# Interface mutations in a minibinder against a bacterial NADPH-dependent FMN reductase-like domain-containing protein

The target is a bacterial NADPH-dependent FMN reductase-like domain-containing protein: MSKNVLIISTSSRKGSNSDLLADEFLRGAQEAGHKVEKITLRDKQIGFCQGCLACLNTGRCAIADDANTIVQKMLVADVIVFATPIYYYEMCGQMKTMLDRSNPLYGSDYRFQDIYLLAAAAEEDDSTMDGAINGLQGWIACFERAHLAGTVFGGGVGAAGEIKGHPALQKAYEMGKAVG

The starting design is a 63-residue minibinder: MTEEEVKKQLYRFALKAGYLRWMLAAAIDNGNEKATAKVIKWLAELAELVEDHLERAKRELGQ

The two are predicted to dock like this:
Amino acid sequence: MSKNVLIISTSSRKGSNSDLLADEFLRGAQEAGHKVEKITLRDKQIGFCQGCLACLNTGRCAIADDANTIVQKMLVADVIVFATPIYYYEMCGQMKTMLDRSNPLYGSDYRFQDIYLLAAAAEEDDSTMDGAINGLQGWIACFERAHLAGTVFGGGVGAAGEIKGHPALQKAYEMGKAVG
Amino acid sequence: MTEEEVKKQLYRFALKAGYLRWMLAAAIDNGNEKATAKVIKWLAELAELVEDHLERAKRELGQ
């Protein structure tokens, strides 16, 4: 069954290692016959949530920026994929900022069930992404139909593009192809 | 389902309850009566989900 797959690439760097993981996931998911859209936060304006909860009254955040469009894409996605560099053993700030703006999805008719996390880091040990996984699981727990369906870690890569040739790229491709 | 799967889902419900607790406190602090009412309703719905989960687990685990 064809699904709507939304990939949110959260790195601020052009040609980043996590963005290359996202590209391979996209390639696999398209080959599996899915409708795939990739969004890069690098060229988006996303302000910080103010904690006002006005969105619970209206269903829409009052801050008029790109986050509102992204939330609408998340609402109708069947699968959401986050790609992030690991900064200070966590998801990058741009990713967290976008997640903070997603309160309009709480209590909505969202469709997503499968959530994936793709991460790249200079450290080689797989446990390097554990903080990002834990943080994302907190977000996922707020959406009872959703679960973390898979993760990919590309370790030992620092410079932009250094992940080229890394086995994590093949793993990301295979995971995208297995979307189902 | 297994006993571990039952526990994992209960943990997820606990995380959701923690977020709803924050939303309730923030809605009250902001004087937002409509948001307060919504969050109270979501807390009630979560309680029903927990009960349904435990009833299913009892049936499937033979208890």
């Amino acid at each position: 069954m064809s699904k709507n797959v939304l990939i949110i690439s959260t790195s601020s760097r052009k040609g980043s290692n996590s963005d290359l993981l996202a590209d391979e996931f996209l390639r696999g998911a398209q080959e599996a016959g899915h409708k795939v859209e990739k969004i890069t936060l690098r060229d988006k304006q996303i302000g910080f949530c103010q904690g006002c909860l006005a969105c619970l009254n209206t269903g829409r955040c009052a801050i008029a920026d790109d986050a509102n469009t992204i939330v609408q894409k998340m609402l109708v996605a069947d699968v959401i994929v986050f790609a992030t560099p690991i900064y200070y053993y966590e998801m990058c700030g741009q990713m967290k900022t976008m997640l903070d703006r997603s309160n309009p999805l709480y209590g909505s008719d969202y469709r997503f069930q499968d959530i994936y996390l793709l991460a790249a880091a200079a450290e080689e040990d797989d446990s390097t992404m554990d903080g990002a996984i834990n943080g994302l699981q907190g977000w996922i727990a707020c959406f009872e139909r959703a679960h973390l369906a898979g993760t990919v870690f590309g370790g030992g890569v620092g410079a932009a593009g250094e992940i080229k040739g890394h086995p994590a790229l093949q793993k990301a491709y295979e995971m995208g192809k297995a979307v189902g | 389902m297994t006993e571990e799967e039952v526990k994992k889902q209960l943990y997820r419900f606990a995380l959701k309850a923690g977020y709803l607790r924050w939303m309730l406190a923030a809605a009250i602090d902001n004087g937002n009566e409509k948001a307060t009412a919504k969050v109270i309703k979501w807390l009630a719905e979560l309680a029903e989900l927990v009960e349904d989960h435990l009833e299913r687990a009892k049936r499937e685990l033979g208890q």

All structures and effects on binding described here are computed predictions, not measurements.

## The interface around target Leu53, Leu56 and Asn57

The first mutant is Asn32→Ser/Lys38→Met/Trp42→Tyr. In the starting binder, loop residue Asn32 hydrogen-bonds to target Asn57. On the binder's second helix, Lys38 hydrogen-bonds to the backbone of target Leu56, and Trp42 rests against target Leu56, Tyr106 and Gly107. Introduced together, the mutations are a large setback for predicted binding. The mutant cannot be placed reliably on the target, so its contacts do not reveal which mutation is responsible.

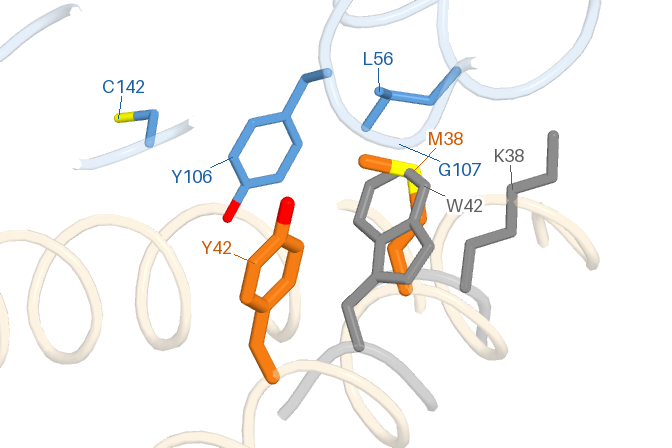
Trp42→Tyr and Lys38→Met beside target Leu56, Tyr106, Gly107 and Cys142, with old side chains in gray, new ones in orange and target residues in blue. Dashes in these pictures mark polar contacts in a single prediction; some don't hold up in repeat predictions, and the text doesn't count them.

Ala27→Leu enlarges a first-helix residue that only grazes target Leu53. In the model, it renders the binder far less sticky toward the target, and no dependable bound arrangement emerges. There may be too little room here for leucine. The starting design remains the running best.

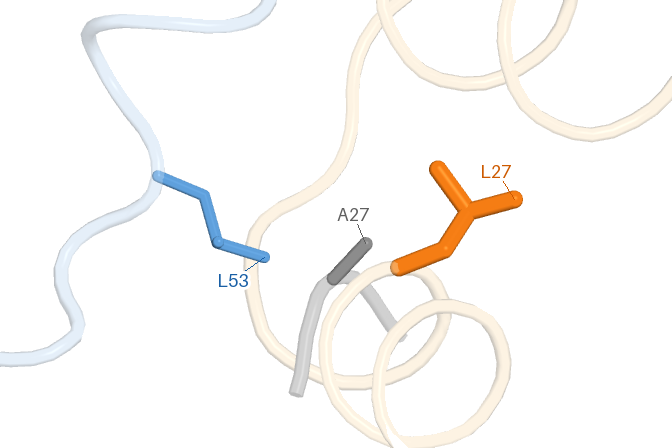
Ala27→Leu beside target Leu53.

## The surroundings of target Glu144

In Lys16→Arg/Lys34→Gln/Ala37→Gly, the original Lys16, on the first helix, lies against target Tyr106 and Cys142 and forms a salt bridge with target Glu144. On the binder's second helix, Lys34 brushes target Asn57 and Ala37 has no lasting contact. The change seems to help predicted binding, and this mutant becomes the running best. Arg16 keeps the lysine's interactions and also packs against target Glu144, while Gln34 settles against target Asn57. Arginine's broad, flat guanidinium group may fit the acidic site more fully, although no single mutation can be credited.

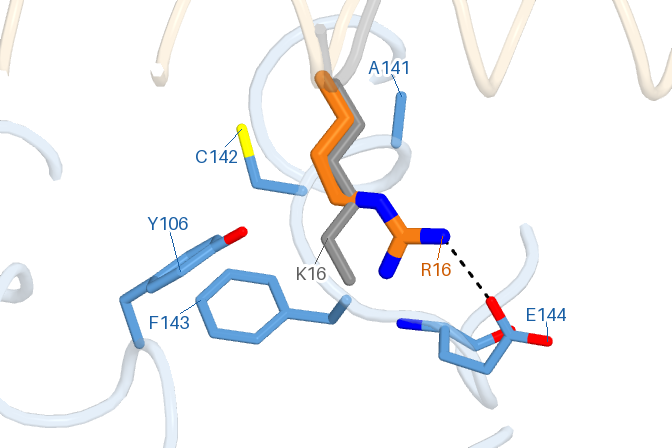
Lys16→Arg among target Tyr106, Ala141, Cys142, Phe143 and Glu144.

Leu49→Trp replaces a second-helix leucine that leans on target Glu144. Where this mutation is made, predicted affinity slips, and leucine is retained. Trp49 hydrogen-bonds to the glutamate but no longer packs against it, which suggests that the bond does not repay the poorer fit of a bulky ring.

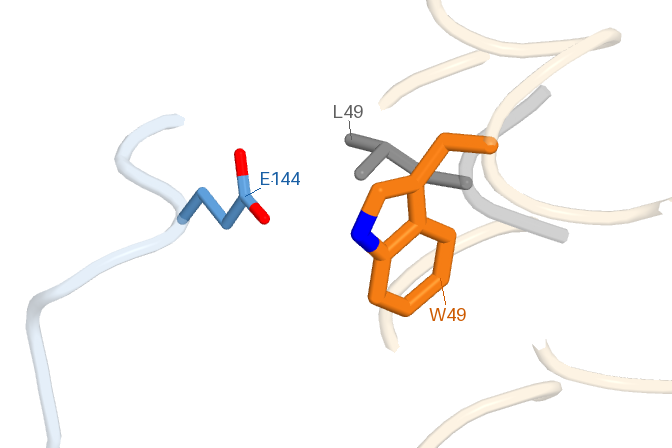
Leu49→Trp beside target Glu144.

Phe13→Tyr adds a hydroxyl to a first-helix ring that scarcely reaches target Glu144. Per the model, binding moves upward relative to the running best, and the mutation is carried forward. Tyr13 both packs against the glutamate and hydrogen-bonds to it, while binder Arg16 gains a hydrogen bond to the backbone of target Ala141. The hydroxyl probably supplies a well-placed donor for the carboxylate with little change in shape.

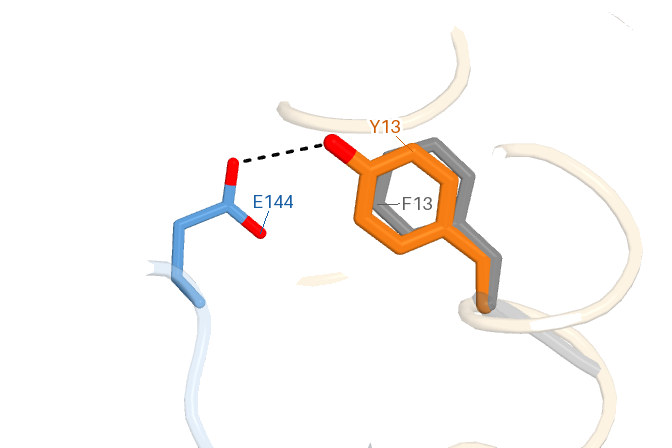
Phe13→Tyr beside target Glu144.

## The periphery and the contact faces of the helices

Lys8→Ile/Ile40→Arg/Glu48→Gln alters one position on the first helix and two on the second, none in persistent contact with the target. Predicted binding is enhanced by the combination, which becomes the running best. The new side chains do not engage the target either. Elsewhere, binder Met23 gains packing against target Asn103, and binder Arg12 loses a hydrogen bond to the backbone of target Phe143. These shifts do not readily explain the gain.

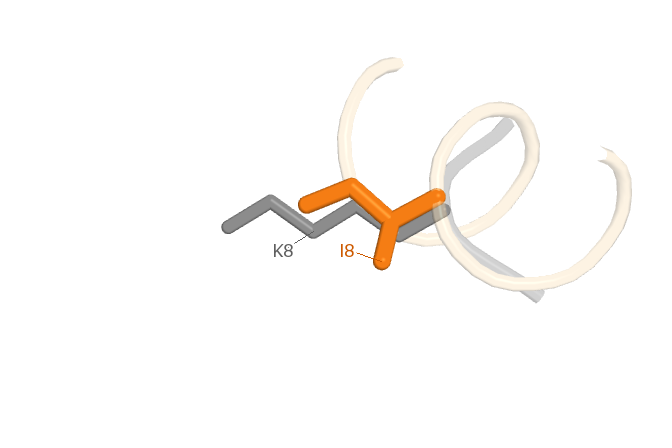
Lys8→Ile, with no target residue near enough to be drawn.

Tyr13→Phe/Met23→Val removes the hydroxyl that bonds to target Glu144 and shortens a first-helix methionine lying against target Leu53, Leu56 and Asn103. In this binder, the pair is a severe setback for predicted binding and is not kept. No reliable complex is obtained. The reversion presumably gives up the earlier benefit of tyrosine, and the short, β-branched valine may fail to span the surface that methionine covers.

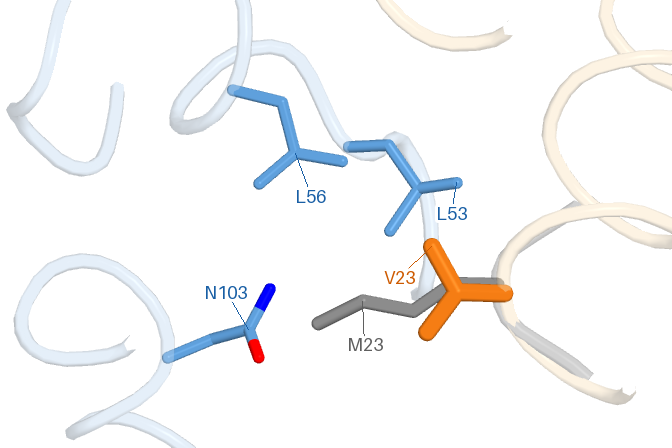
Met23→Val beside target Leu53, Leu56 and Asn103.

Arg12→Tyr/Trp42→Leu changes a first-helix arginine resting on target Ala141 and the tryptophan that covers target Leu56, Tyr106 and Gly107. The modelled binder becomes much less sticky, and the running best stands. Tyr12 still meets target Ala141 and hydrogen-bonds to target Gln137, but Leu42 reaches only target Tyr106. Binder Tyr19 and Lys38 gain packing against target Tyr106 and Leu56, respectively, and the backbone of binder Ala35 hydrogen-bonds to target Asn57. These additions apparently cannot replace the broad indole ring, the arginine, or both.

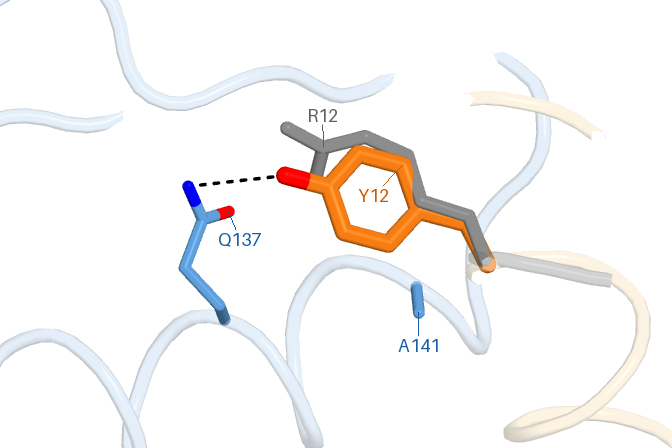
Arg12→Tyr beside target Gln137 and Ala141.

The next mutant is Tyr19→Gln/Gln34→Ile/Val39→Ala. On the first helix, Tyr19 hydrogen-bonds to target Asn103 and touches target Cys142. On the second, Gln34 packs against target Asn57 and bonds to its backbone, while Val39 skims target Leu56. The change seems to do essentially nothing to predicted binding and is not adopted. Gln19 and Ile34 keep the packing without the hydrogen bonds, and Ala39 has no regular contact. Binder Arg12 regains its bond to the backbone of target Phe143, and binder Met23 shifts from target Asn103 to Tyr106. The lost bonds may contribute little, or these adjustments may offset them.

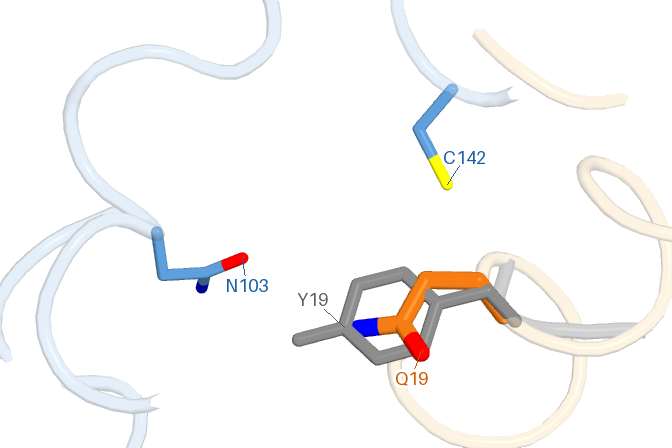
Tyr19→Gln beside target Asn103 and Cys142.

## The target segment from Gln137 to Ala146

Gln9→Met/Arg12→Glu/Leu20→Met lies wholly on the first helix, where Gln9 grazes target Glu144, Arg12 rests on target Ala141 and Leu20 meets target Tyr106. With these mutations, predicted affinity falls steeply, and the mutant is set aside. Met20 preserves its contact, but Met9 has no stable partner and Glu12 hardly reaches target Ala141. Binder Tyr13 loses its bond to target Glu144, and binder Met23 leaves target Asn103. Target Tyr106 loses packing from binder Arg16 while gaining it from binder Tyr19 and Met23. A plausible cause is repulsion between the new carboxylate and target Glu144, though the mutations are not separated.

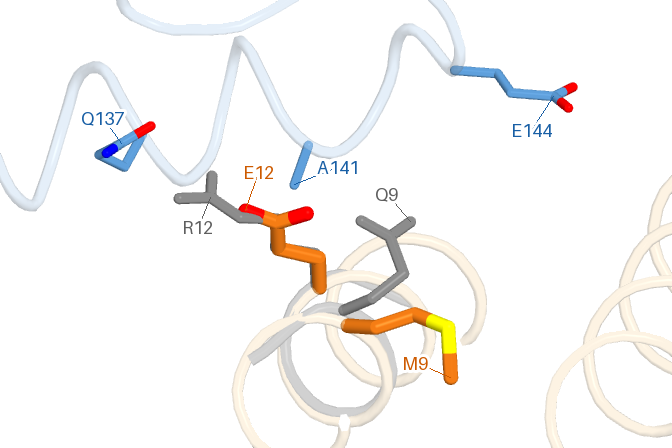
Arg12→Glu and Gln9→Met beside target Gln137, Ala141 and Glu144.

Arg16→Gln replaces a residue that, in the running best, hydrogen-bonds to target Tyr106, packs against target Tyr106 and Cys142, and forms a salt bridge with target Glu144. Per the model, binding moves sharply downward, so arginine stays. Gln16 maintains the interactions with the tyrosine but loses the cysteine contact and the salt bridge. The bond from binder Tyr13 to target Glu144 also disappears, as does the packing of binder Met23 against target Asn103. This single mutation suggests that charge and reach at position 16 support neighboring contacts as well.

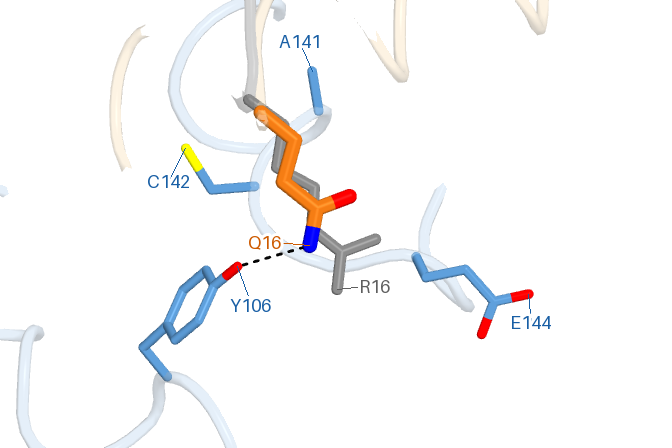
Arg16→Gln among target Tyr106, Ala141, Cys142 and Glu144.

Glu5→Ser/Leu49→Arg is examined next. Binder Glu5, on the first helix, has no lasting target contact, whereas Leu49 lies against target Glu144. Computed binding is enhanced by the pair, and both mutations enter the running best. Ser5 stays clear of the target, while Arg49 preserves the packing and adds a salt bridge to the glutamate. Unlike tryptophan, arginine offers a flexible stem together with a complementary charge. This is the likelier source of the gain, although removing the negative charge of Glu5 may contribute.

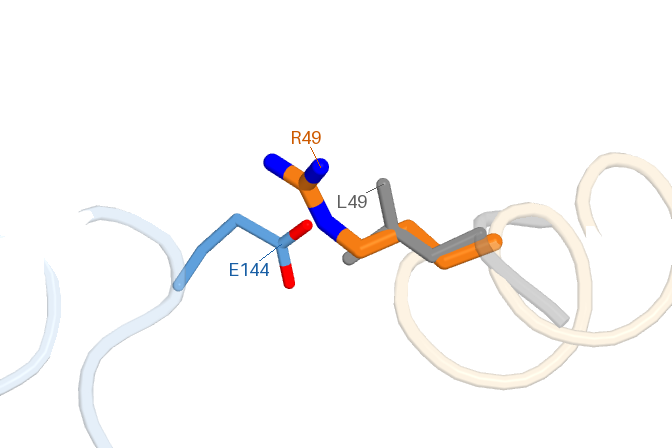
Leu49→Arg beside target Glu144.

Arg12→Lys/Arg49→Ser replaces that salt-bridging arginine together with Arg12, which now packs against target Ala141 and hydrogen-bonds to the backbone of target Ala146. Introduced into this binder, the pair is a setback for predicted binding and is dropped. Lys12 retains only the packing and Ser49 loses touch with the target, although binder Met23 gains contact with target Leu56. The missing salt bridge, the missing backbone bond, or both could account for the decline.

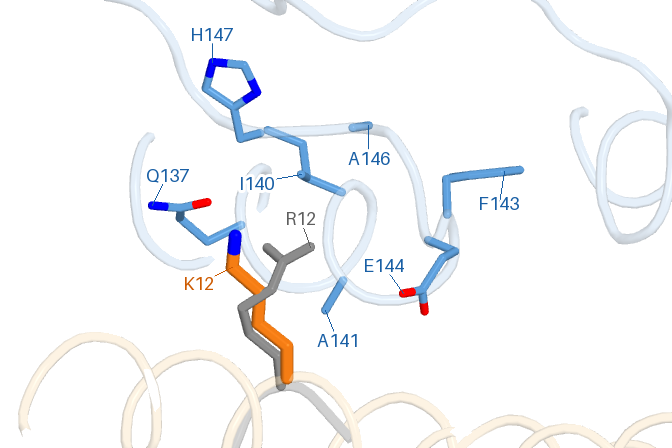
Arg12→Lys beside target residues including Ala141, Phe143, Glu144 and Ala146.

Arg12→Gln/Leu15→Phe alters the same Arg12 and its first-helix neighbor Leu15, which also rests on target Ala141. The mutations render the binder far less sticky in the prediction, and neither is kept. Both new residues still meet the alanine, and binder Met23 gains target Leu56, but the bond to target Ala146 is lost along with that from binder Tyr13 to target Glu144. Glutamine may be too short to reach the backbone, and the larger phenylalanine may displace the helix.

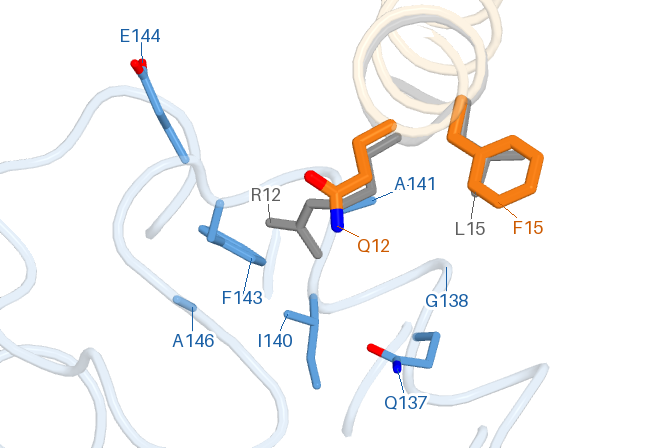
Arg12→Gln and Leu15→Phe beside target residues including Gly138, Ala141, Glu144 and Ala146.

## Both ends of the interface and the outer surface

Arg12→Lys/Ala27→Pro/Gln34→Asp involves the binder's contacts with target Ala141 and Ala146 through Arg12, its faint contact with target Leu53 through Ala27, and its packing and hydrogen bond to target Asn57 through Gln34. The change seems to hurt predicted binding badly, and the running best is unchanged. The model finds no trustworthy placement. Proline, which lacks a backbone amide hydrogen, could distort the first helix, but its effect is not isolated.

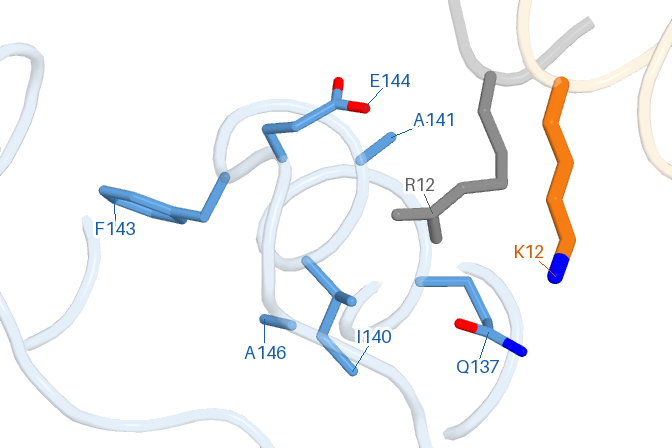
Arg12→Lys, with the mutant laid onto the earlier design's pose, beside target residues including Ala141, Glu144 and Ala146.

Arg12→Leu/Trp42→Tyr again replaces the arginine at target Ala141 and Ala146 and the tryptophan over target Leu56, Tyr106 and Gly107. Where these mutations are made, modelled affinity slips, and they are not carried forward. Leu12 packs against target Ala141, but its side chain cannot form a hydrogen bond. Tyr42 holds target Tyr106 and Gly107 but not Leu56. The penalty is milder than for Arg12→Tyr/Trp42→Leu, perhaps because an aromatic ring preserves more of the tryptophan's coverage, although position 12 differs too.

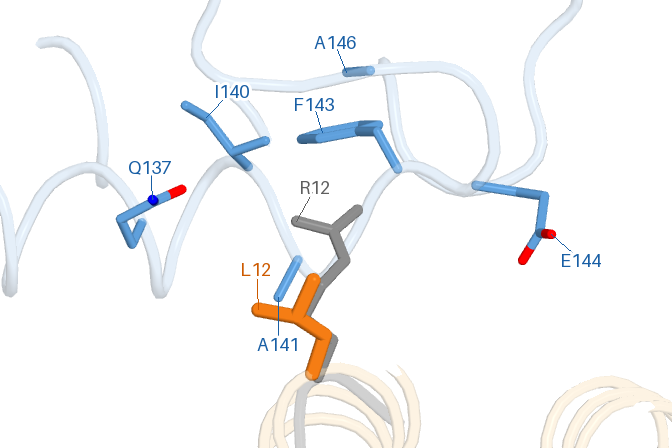
Arg12→Leu beside target residues including Ile140, Ala141 and Ala146.

Lys41→Arg/Leu54→Arg changes second-helix residues that have no sustained contact with the target. Predicted binding is essentially unaffected, and the running best is retained. Neither arginine engages the target, suggesting that added positive charge achieves little without a suitably placed partner.

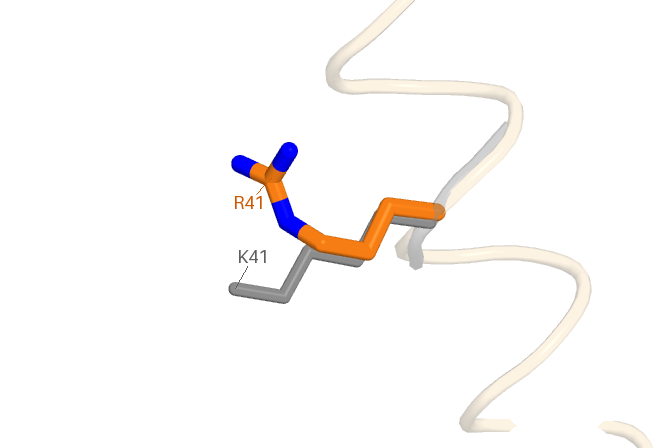
Lys41→Arg, with no target residue near enough to be drawn.

## The complete interface

The overall best design carries Glu5→Ser/Lys8→Ile/Phe13→Tyr/Lys16→Arg/Lys34→Gln/Ala37→Gly/Ile40→Arg/Glu48→Gln/Leu49→Arg. It is predicted to bind far better than the starting design, and its interface is modelled with confidence.

Its sequence is: MTEESVKIQLYRYALRAGYLRWMLAAAIDNGNEQATGKVRKWLAELAQRVEDHLERAKRELGQ

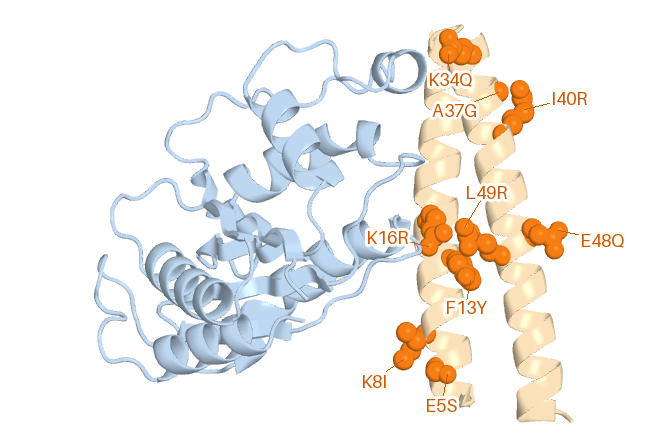
The whole final complex, with the target in pale blue, the binder in pale orange and the side chains that differ from the start as orange spheres.

The predictions favor a binder that surrounds target Glu144 with positive charge and hydrogen-bond donors: tyrosine at position 13 and arginine at positions 16 and 49. Single mutations support the first two, while the evidence for Arg49 comes from paired mutations. Arginine also appears preferable at binder position 12, where it reaches the backbone of target Ala146. Every mutant replacing it is predicted to bind worse, though each carries other mutations.

Elsewhere, the favored design covers target Leu53, Leu56, Tyr106 and Ala141 with nonpolar side chains. A broad tryptophan at binder position 42 and a long methionine at 23 appear useful, again on the evidence of combined mutations, and binder Leu15, Leu20 and Trp22 extend this surface. Position 27 is best left as a small alanine, whereas the hydrogen bonds from positions 19 and 34 seem more dispensable.

The predictions argue against bulk or proline at binder position 27, neutral glutamine at 16, an acidic residue at 12, tryptophan at 49 and smaller side chains at 23 or 42. In these models a new hydrogen bond is not sufficient by itself, and polar interactions tend to pay when the existing packing is preserved.